Side-chain swaps in a minibinder

The target is a tRNA ligase phosphodiesterase domain-containing protein.

Target sequence: MLKSKFLKTNYMKNFEYYGLFLTEESKTKLKEWLWMNDYDFNNDIIKGTLPENWHLDHCTLLHRSQRTSNFLLEDTLGTTLALYGNLNQPVEINGIGISDKAMAFRCNIPENLCANKIPHITICTFNGGKPVDSNNITEWKDIEPIIVETKLKKR

Starting binder sequence: MSEEEEKKLEIGANIFIIKMNVDSMKSKQNELVSEVFELLDELQKSEDPDKMKEILEEILEKVDLFEDPDGKTKKVIKKHVRKIFKLL

Predicted starting complex, target first:
């Protein structure tokens, strides 16, 4: 009864996107990795990036614009959020990529659980770029896997 | 929504948790992870509860073979496998 009521309520709500949101500890871990691996050696990324261009926040699983081709995923994410939204989800980061518009970590997400072809966490943007531009990164460098903790959220 | 549709959604949510946690072990134990994903795909396609129970038992056996030093990931996987058992 209570589960059914919550599922109906969450199922009918509008959303902009579902994502796996980094815990604060995981953000710190990734910032330290960037510094130690010469991506932020001179504080050019963290300090030199305007607040509106810094992200390092989440991995999008489903954006509202992708919903018509992804009804099963939307249902899965809505139900999982309702039942297990307080549970941490481990995510493996296995790459880093840079374009003229965005820099992102590449994530390993199980097949069919992310609507993006290359799941990722946008680190920051350049030259008027936006987080969506991370979908256009084509050159990825493999890295030793980093396991981070996230929570499923709806925005 | 029918009781059967709600049960299917709840099974799906538990499969989501299992997949995320199994996948986090992929880089170290790729063959075992692949075997469990194949079983999870079979589970999701099945509509026979007795067959589903057999698949869940096989998943538990494979998960016991995972090397997980603090045991947290295996515990989450096993908990959600058992939640599916209760729905069948």
């Amino acid at each position: 009864m209570l589960k059914s009521k919550f599922l109906k309520t969450n199922y009918m709500k509008n959303f902009e996107y579902y994502g796996l949101f980094l815990t604060e500890e995981s953000k710190t871990k990734l910032k330290e990795w960037l510094w130690m691996n010469d991506y932020d050696f001179n504080n050019d990324i963290i300090k030199g990036t305007l607040p509106e261009n810094w992200h390092l926040d989440h991995c999008t699983l489903l954006h509202r614009s992708q919903r018509t081709s992804n009804f099963l995923l939307e249902d899965t994410l809505g139900t999982t959020l309702a039942l297990y939204g307080n549970l941490n989800q481990p995510v493996e980061i296995n790459g880093i990529g840079i374009s003229d518009k965005a820099m992102a970590f590449r994530c390993n997400i199980p097949e069919n659980l992310c609507a993006n072809k290359i799941p990722h966490i946008t680190i920051c943007t350049f030259n008027g770029g936006k987080p969506v531009d991370s979908n256009n990164i084509t050159e990825w460098k493999d890295i030793e896997p980093i396991i981070v903790e996230t929570k499923l959220k709806k925005r | 929504m029918s009781e059967e549709e709600e049960k299917k959604l709840e099974i799906g949510a538990n499969i989501f948790i299992i997949k995320m946690n199994v996948d986090s072990m992929k880089s170290k134990q790729n063959e075992l992870v692949s075997e469990v994903f194949e079983l999870l795909d079979e589970l999701q396609k099945s509509e026979d509860p007795d067959k589903m129970k057999e698949i869940l038992e096989e998943i538990l056996e494979k998960v016991d073979l995972f090397e997980d030093p603090d045991g947290k990931t295996k515990k989450v996987i096993k908990k959600h496998v058992r939640k599916i058992f209760k729905l069948l």

All structures and binding effects here are computed, not measured, and may be mistaken.

1. If E10Q and N14R go into the first helix of the starting binder, our initial template, is the predicted complex more or less stable? Less stable. In the template, Glu10 rests against the target's Leu83, while Asn14 touches and hydrogen-bonds to the target's Tyr84. The variant has no reliable bound arrangement and is dropped. A long arginine may be unable to keep that hydrogen bond, but either swap could be responsible.

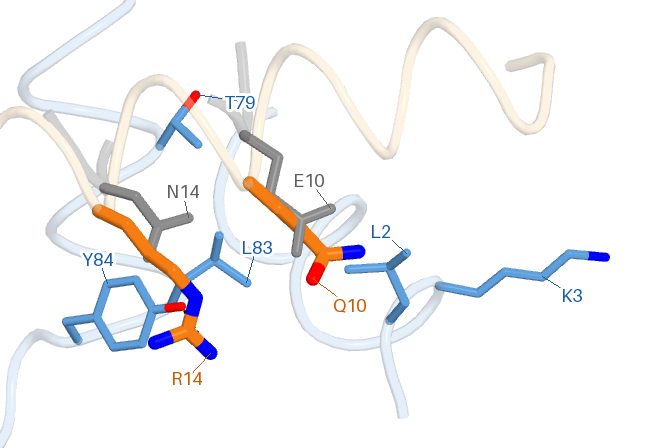
E10Q and N14R near target Leu83 and Tyr84, with old side chains in gray, new ones in orange and target residues in blue. In every panel, a dashed line is a polar contact in that particular model; the discussion ignores those that don't recur across predictions.

2. Which tag fits the predicted binding of the K26Y variant: better, worse or tie? Worse, by a wide margin. The binder's Lys26, on the first helix, only grazes target Glu92 and Asn108, and with tyrosine there the binder cannot be placed with confidence. Losing a positive charge near Glu92 or adding a rigid ring might matter, though such faint contacts do not explain so large a loss. Lys26 stays.

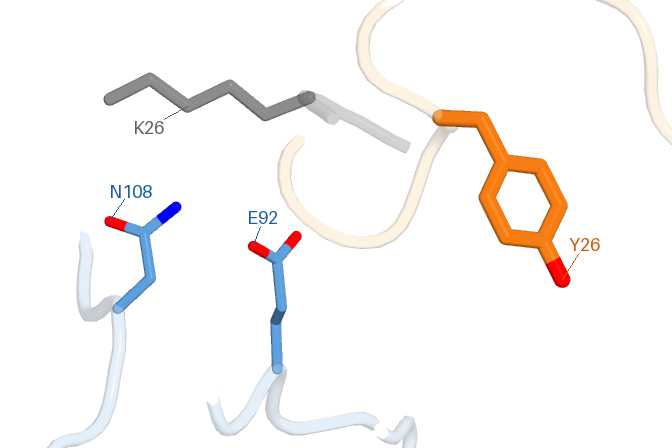
K26Y laid onto the template's pose, beside target Glu92 and Asn108.

3. True or false: with E10I and S24A, the binder is predicted to bind less well than the template. True, and far less well. These first-helix positions start out against target Leu83 and Pro90, respectively. Both swaps remove polar groups, but no dependable pose emerges to show which matters more, and neither is kept.

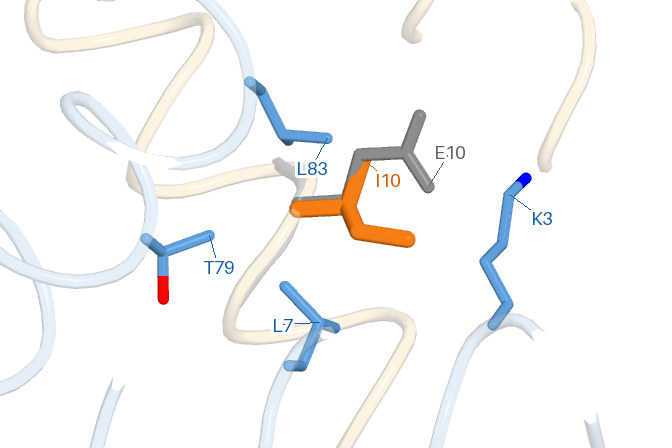
E10I with target Thr79 and Leu83.

4. If G12Y goes into the binder, is the complex expected to be more or less stable? More stable. Gly12, in the first helix, hardly reaches target Thr76, whereas tyrosine lies against target Leu72. The binder's Phe16 meanwhile loses its contact with Thr76. The gain could come from covering a hydrophobic leucine or from replacing glycine, whose flexibility tends to destabilize helices. This variant becomes the template.

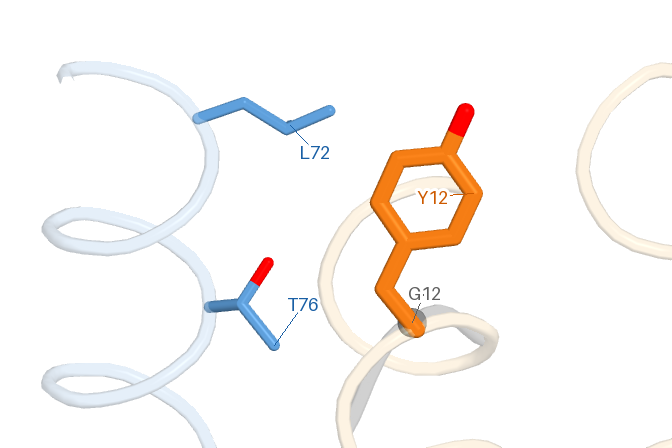
G12Y beside target Leu72 and Thr76.

5. Is the variant carrying Y12W and N14Q predicted to be better, worse or tied? Worse. Trp12 still meets target Leu72, and Gln14 keeps the hydrogen bond to target Tyr84. Elsewhere, binder Phe16 regains target Thr76, but binder Ala13 and Ser27 lose target Tyr84 and Pro145, respectively. One or both larger side chains may nudge the helix out of its seat. The template is unchanged.

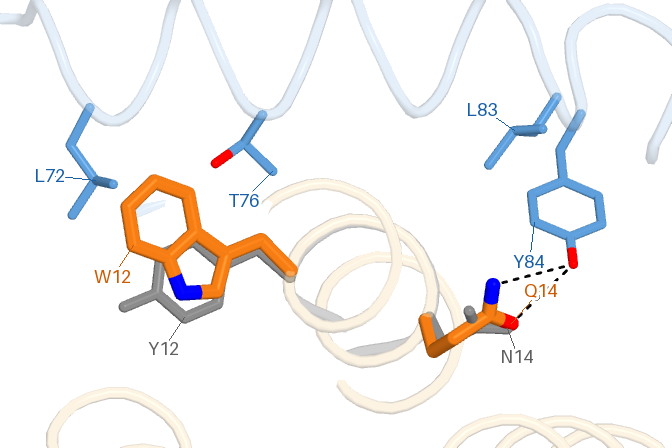
Y12W and N14Q with target Leu72, Thr76, Leu83 and Tyr84.

6. True or false: with M1D and D23N, the modelled binder no longer holds the target as well as the template does. False; it is predicted to bind far better. Position 1, at the binder's tip, has no lasting target contact before or after. On the first helix, Asp23 hydrogen-bonds to target Asn108, while Asn23 bonds to that residue's backbone; both touch target Pro110. Unlike aspartate, a neutral amide can donate a hydrogen bond, and it is cheaper to bury. That makes D23N a plausible cause, although M1D may contribute. Both swaps enter the template.

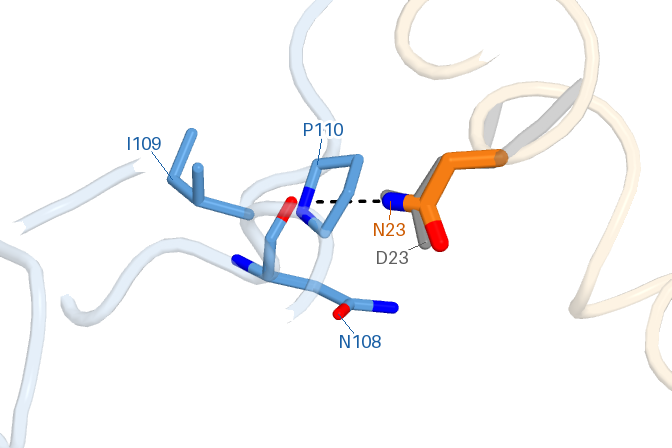
D23N alongside target Asn108, Ile109 and Pro110.

7. If K79E and K83E go into the binder's fourth helix, is the computed complex more or less stable? About equally stable. Position 79 makes no steady target contact with either side chain, and Glu83 only brushes target Tyr84, where Lys83 rests in the template. Tolerance of both charge reversals suggests that this edge contributes little. The template keeps its lysines.

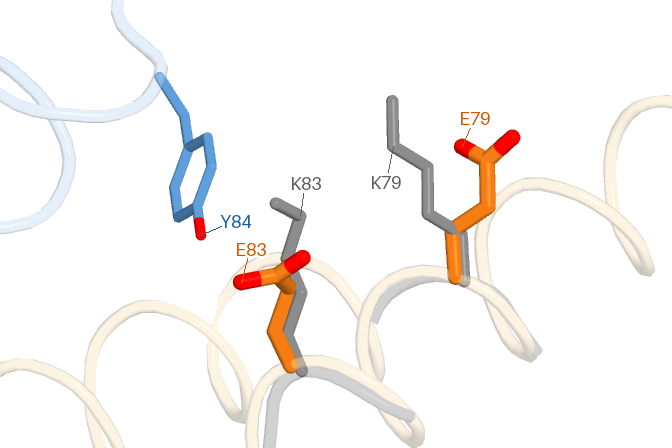
K79E and K83E, shown with target Tyr84.

8. How would you tag the prediction for E6A with F16Y: better, worse or tie? Worse. Both lie on the binder's first helix, where neither Glu6 nor Ala6 steadily engages the target. Phe16 nestles among target Leu61, Leu77, Thr80, Gln89 and Leu113, and Tyr16 loses Leu61 and Gln89. This leucine-rich pocket probably suits a plain ring better than one bearing a hydroxyl, though an effect of E6A cannot be excluded. Both swaps are discarded.

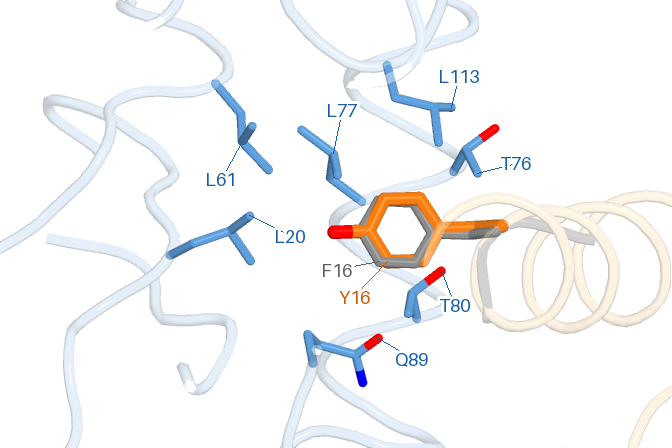
F16Y among target Leu61, Leu77, Thr80, Gln89 and Leu113.

9. True or false: with L9I and K19H, predicted binding falls below that of the template. True. Both first-helix positions keep their target partners, Asp75 and Thr79 for position 9 and Pro110 and Leu113 for position 19. However, binder Met20 and Phe37 lose target Pro110 and binder Ala13 loses target Tyr84, while binder Ile17 gains target Thr80. Isoleucine's branch near the backbone or histidine's ring may disturb the surrounding fit. Neither swap is retained.

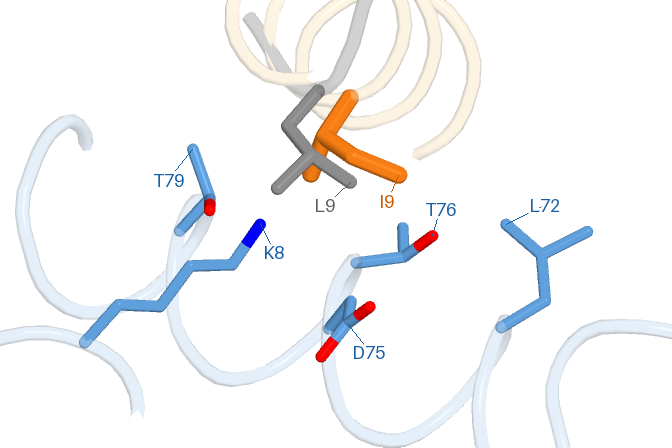
L9I near target Asp75 and Thr79.

10. If A13Y and N23S go into the binder, is the predicted complex more or less stable? Much less stable. In the template's first helix, Ala13 tucks against target Thr79, Thr80 and Tyr84, and Asn23 bonds to the backbone of target Asn108. Tyrosine may overfill the first site and serine may fall short at the second, but the variant yields no trustworthy pose to confirm either idea. The template stands.

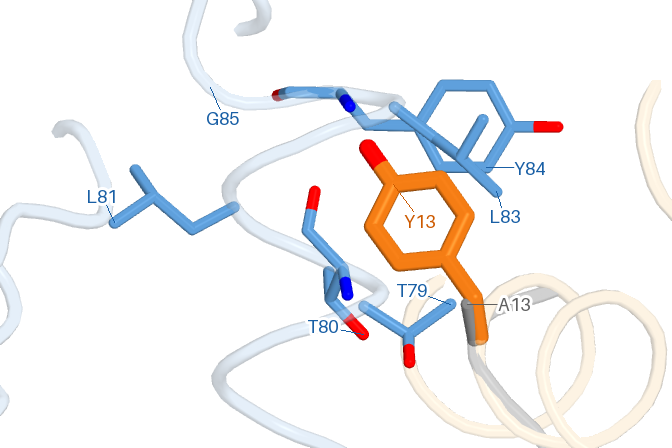
A13Y laid onto the template's pose, with target Thr79, Thr80 and Tyr84.

11. Better, worse or tie: what is predicted for the N21Q variant? A tie. Both amides lean on target Pro90 from the first helix, although binder Phe16 loses target Gln89 in the variant. There seems to be room for the extra methylene but no reward for it, and Asn21 stays.

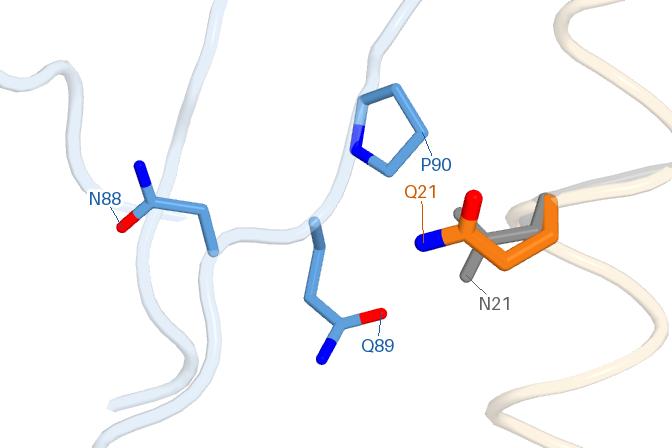
N21Q beside target Asn88, Gln89 and Pro90.

12. True or false: with K19E and Q44E, the binder is expected to bind less well than the template. False; predicted binding is about the same. Glu19 trades lysine's packing against target Pro110 and Leu113 for a hydrogen bond to target Asn112, and binder Met20 shifts from target Pro110 to Ile109. On the second helix, position 44 merely skims the target, at Leu72 before and Asn112 after. Gains and losses may cancel, and neither swap is adopted.

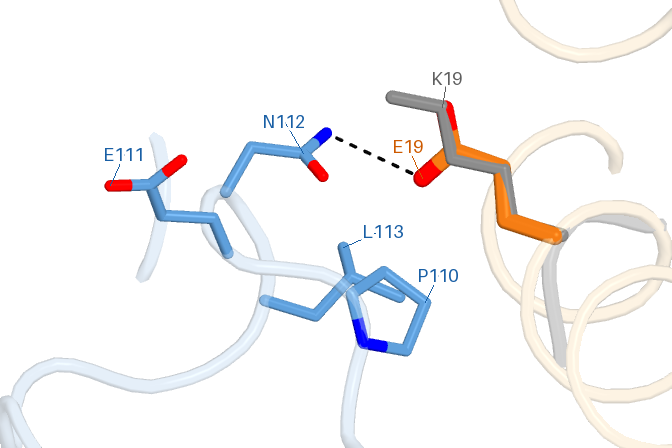
K19E with target Pro110, Asn112 and Leu113.

13. If S24N goes into the binder, does the modelled complex become more or less stable? Less stable. Like serine, Asn24 sits on the first helix against target Pro90. Binder Tyr12 gains target Thr76 and binder Asn23 gains a hydrogen bond to target Asn108, while binder Phe16 loses target Gln89. These contacts do not clearly explain the decline, though asparagine may be too bulky beside the proline. Ser24 stays.

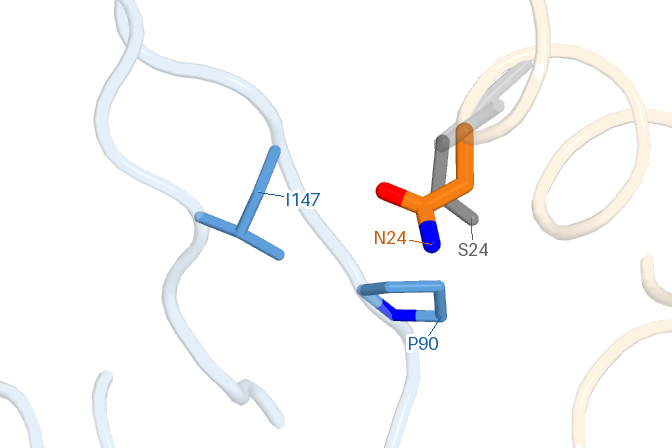
S24N near target Pro90 and Ile147.

14. Which tag does the prediction give the A13R variant: better, worse or tie? Worse, and greatly so. Alanine's methyl group fits against Thr79, Thr80 and Tyr84 on the target's helix, whereas the arginine variant has no convincing bound position and is dropped. Together with the variant containing A13Y, this single swap suggests that the helices approach too closely here for a large side chain.

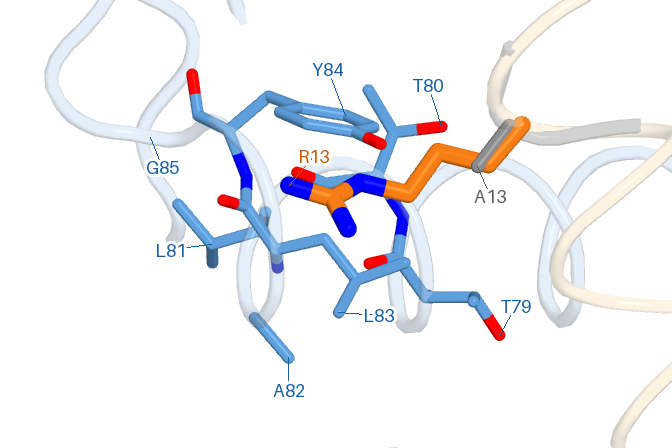
A13R laid onto the template's pose, with target Thr79, Thr80 and Tyr84.

15. True or false: with L9F, the binder no longer matches the template in predicted binding. False; it does about as well. Phe9 keeps leucine's contacts with target Asp75 and Thr79 and also reaches Leu72 and Thr76. Covering more of the target's helix evidently need not improve a design, and Leu9 remains.

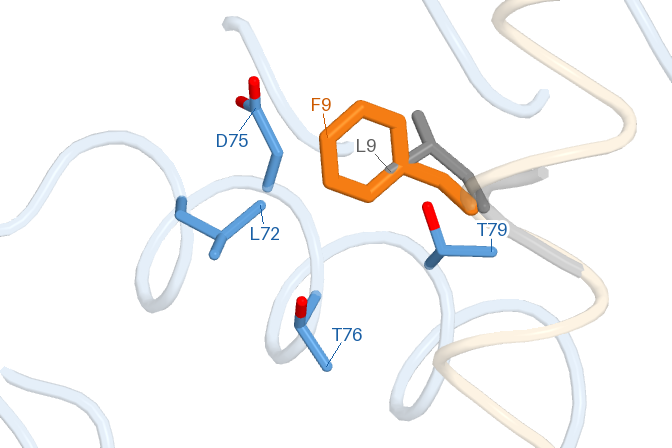
L9F alongside target Leu72, Asp75, Thr76 and Thr79.

16. If E5S goes into the binder, should the complex be more or less stable? About equally stable, by prediction. Near the start of the first helix, neither Glu5 nor Ser5 makes a persistent target contact, which probably explains why removing the charge matters little. The template keeps Glu5.

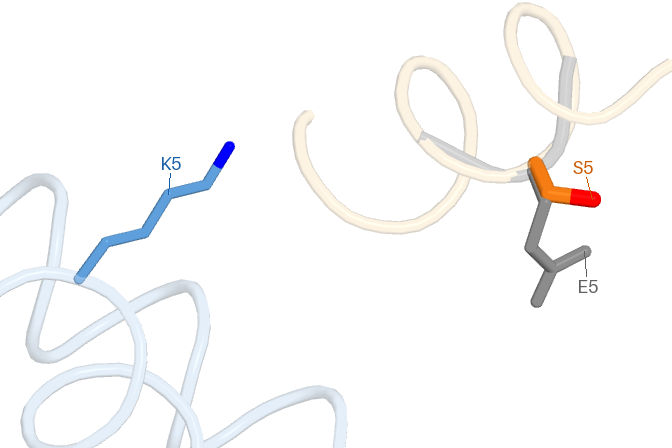
E5S, shown with target Lys5.

17. Is the predicted result for E5R with I17F better, worse or a tie? Worse. Arg5 forms a salt bridge with target Asp75, where Glu5 has no steady partner. Midway along the first helix, Ile17 touches target Tyr84, while Phe17 also reaches Thr80, Leu87 and Gln89. That glutamine gains binder Met20 and loses binder Phe16. The added ring may crowd the interface, but the swaps cannot be judged separately, and both are left out.

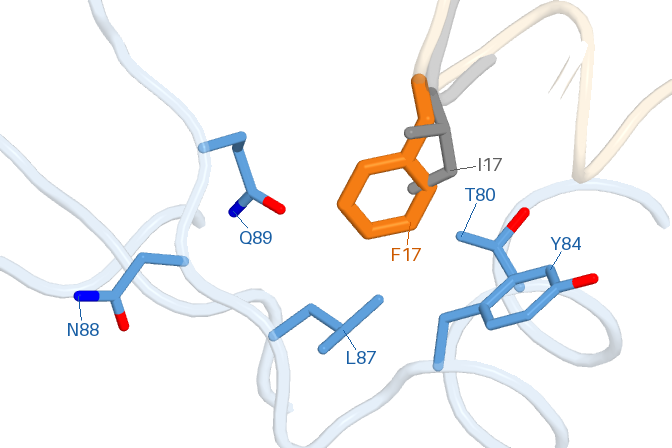
I17F among target Thr80, Tyr84, Leu87 and Gln89.

18. True or false: with Y12A, the binder is predicted to hold the target less well than the template does. False; it holds on about as well. Ala12 gives up tyrosine's contact with target Leu72 and scarcely meets Thr76, and binder Phe16 loses target Gln89. Since the ring appears dispensable, the earlier gain from G12Y may owe more to removing glycine from the helix. The template keeps Tyr12.

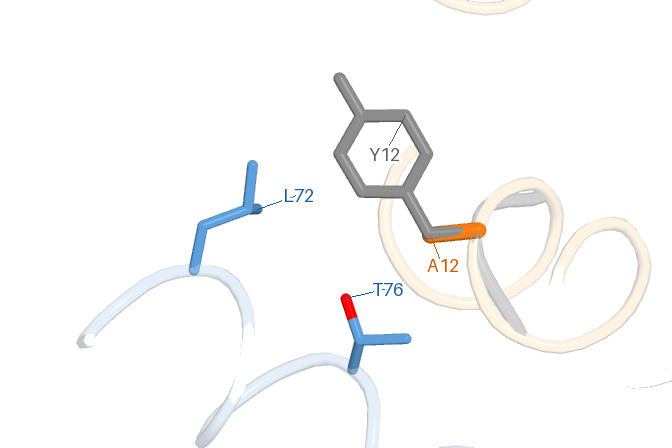
Y12A beside target Leu72 and Thr76.

The best design is variant 6, which carries M1D, G12Y and D23N and is predicted to bind far better than the starting binder.

Final binder sequence: DSEEEEKKLEIYANIFIIKMNVNSMKSKQNELVSEVFELLDELQKSEDPDKMKEILEEILEKVDLFEDPDGKTKKVIKKHVRKIFKLL

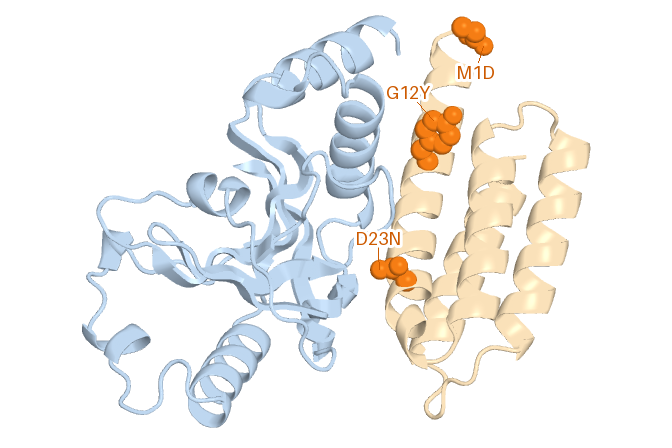
The final complex, with the target in pale blue, the binder in pale orange and the M1D, G12Y and D23N side chains as orange spheres.

The predictions favor a binder whose first helix carries most of the interface. At its center, they favor a small Ala13 against the target's helix, a nonpolar Phe16 in the leucine-rich pocket, and Asn14 and Ile17 against target Tyr84. Further along, they favor a compact Ser24 at target Pro90 and a neutral Asn23 bonded to the backbone of target Asn108. The preferences at 14, 16, 17 and 23 rest on paired swaps and are less certain. At binder position 12, tyrosine beats glycine and alanine does about as well as tyrosine, while position 9 accepts leucine or phenylalanine and position 21 either amide.

The predictions argue against bulk at binder position 13, asparagine at 24 and tyrosine at 26, and more tentatively against replacing Glu10. They give no reason to enlarge a side chain simply to touch more of this target.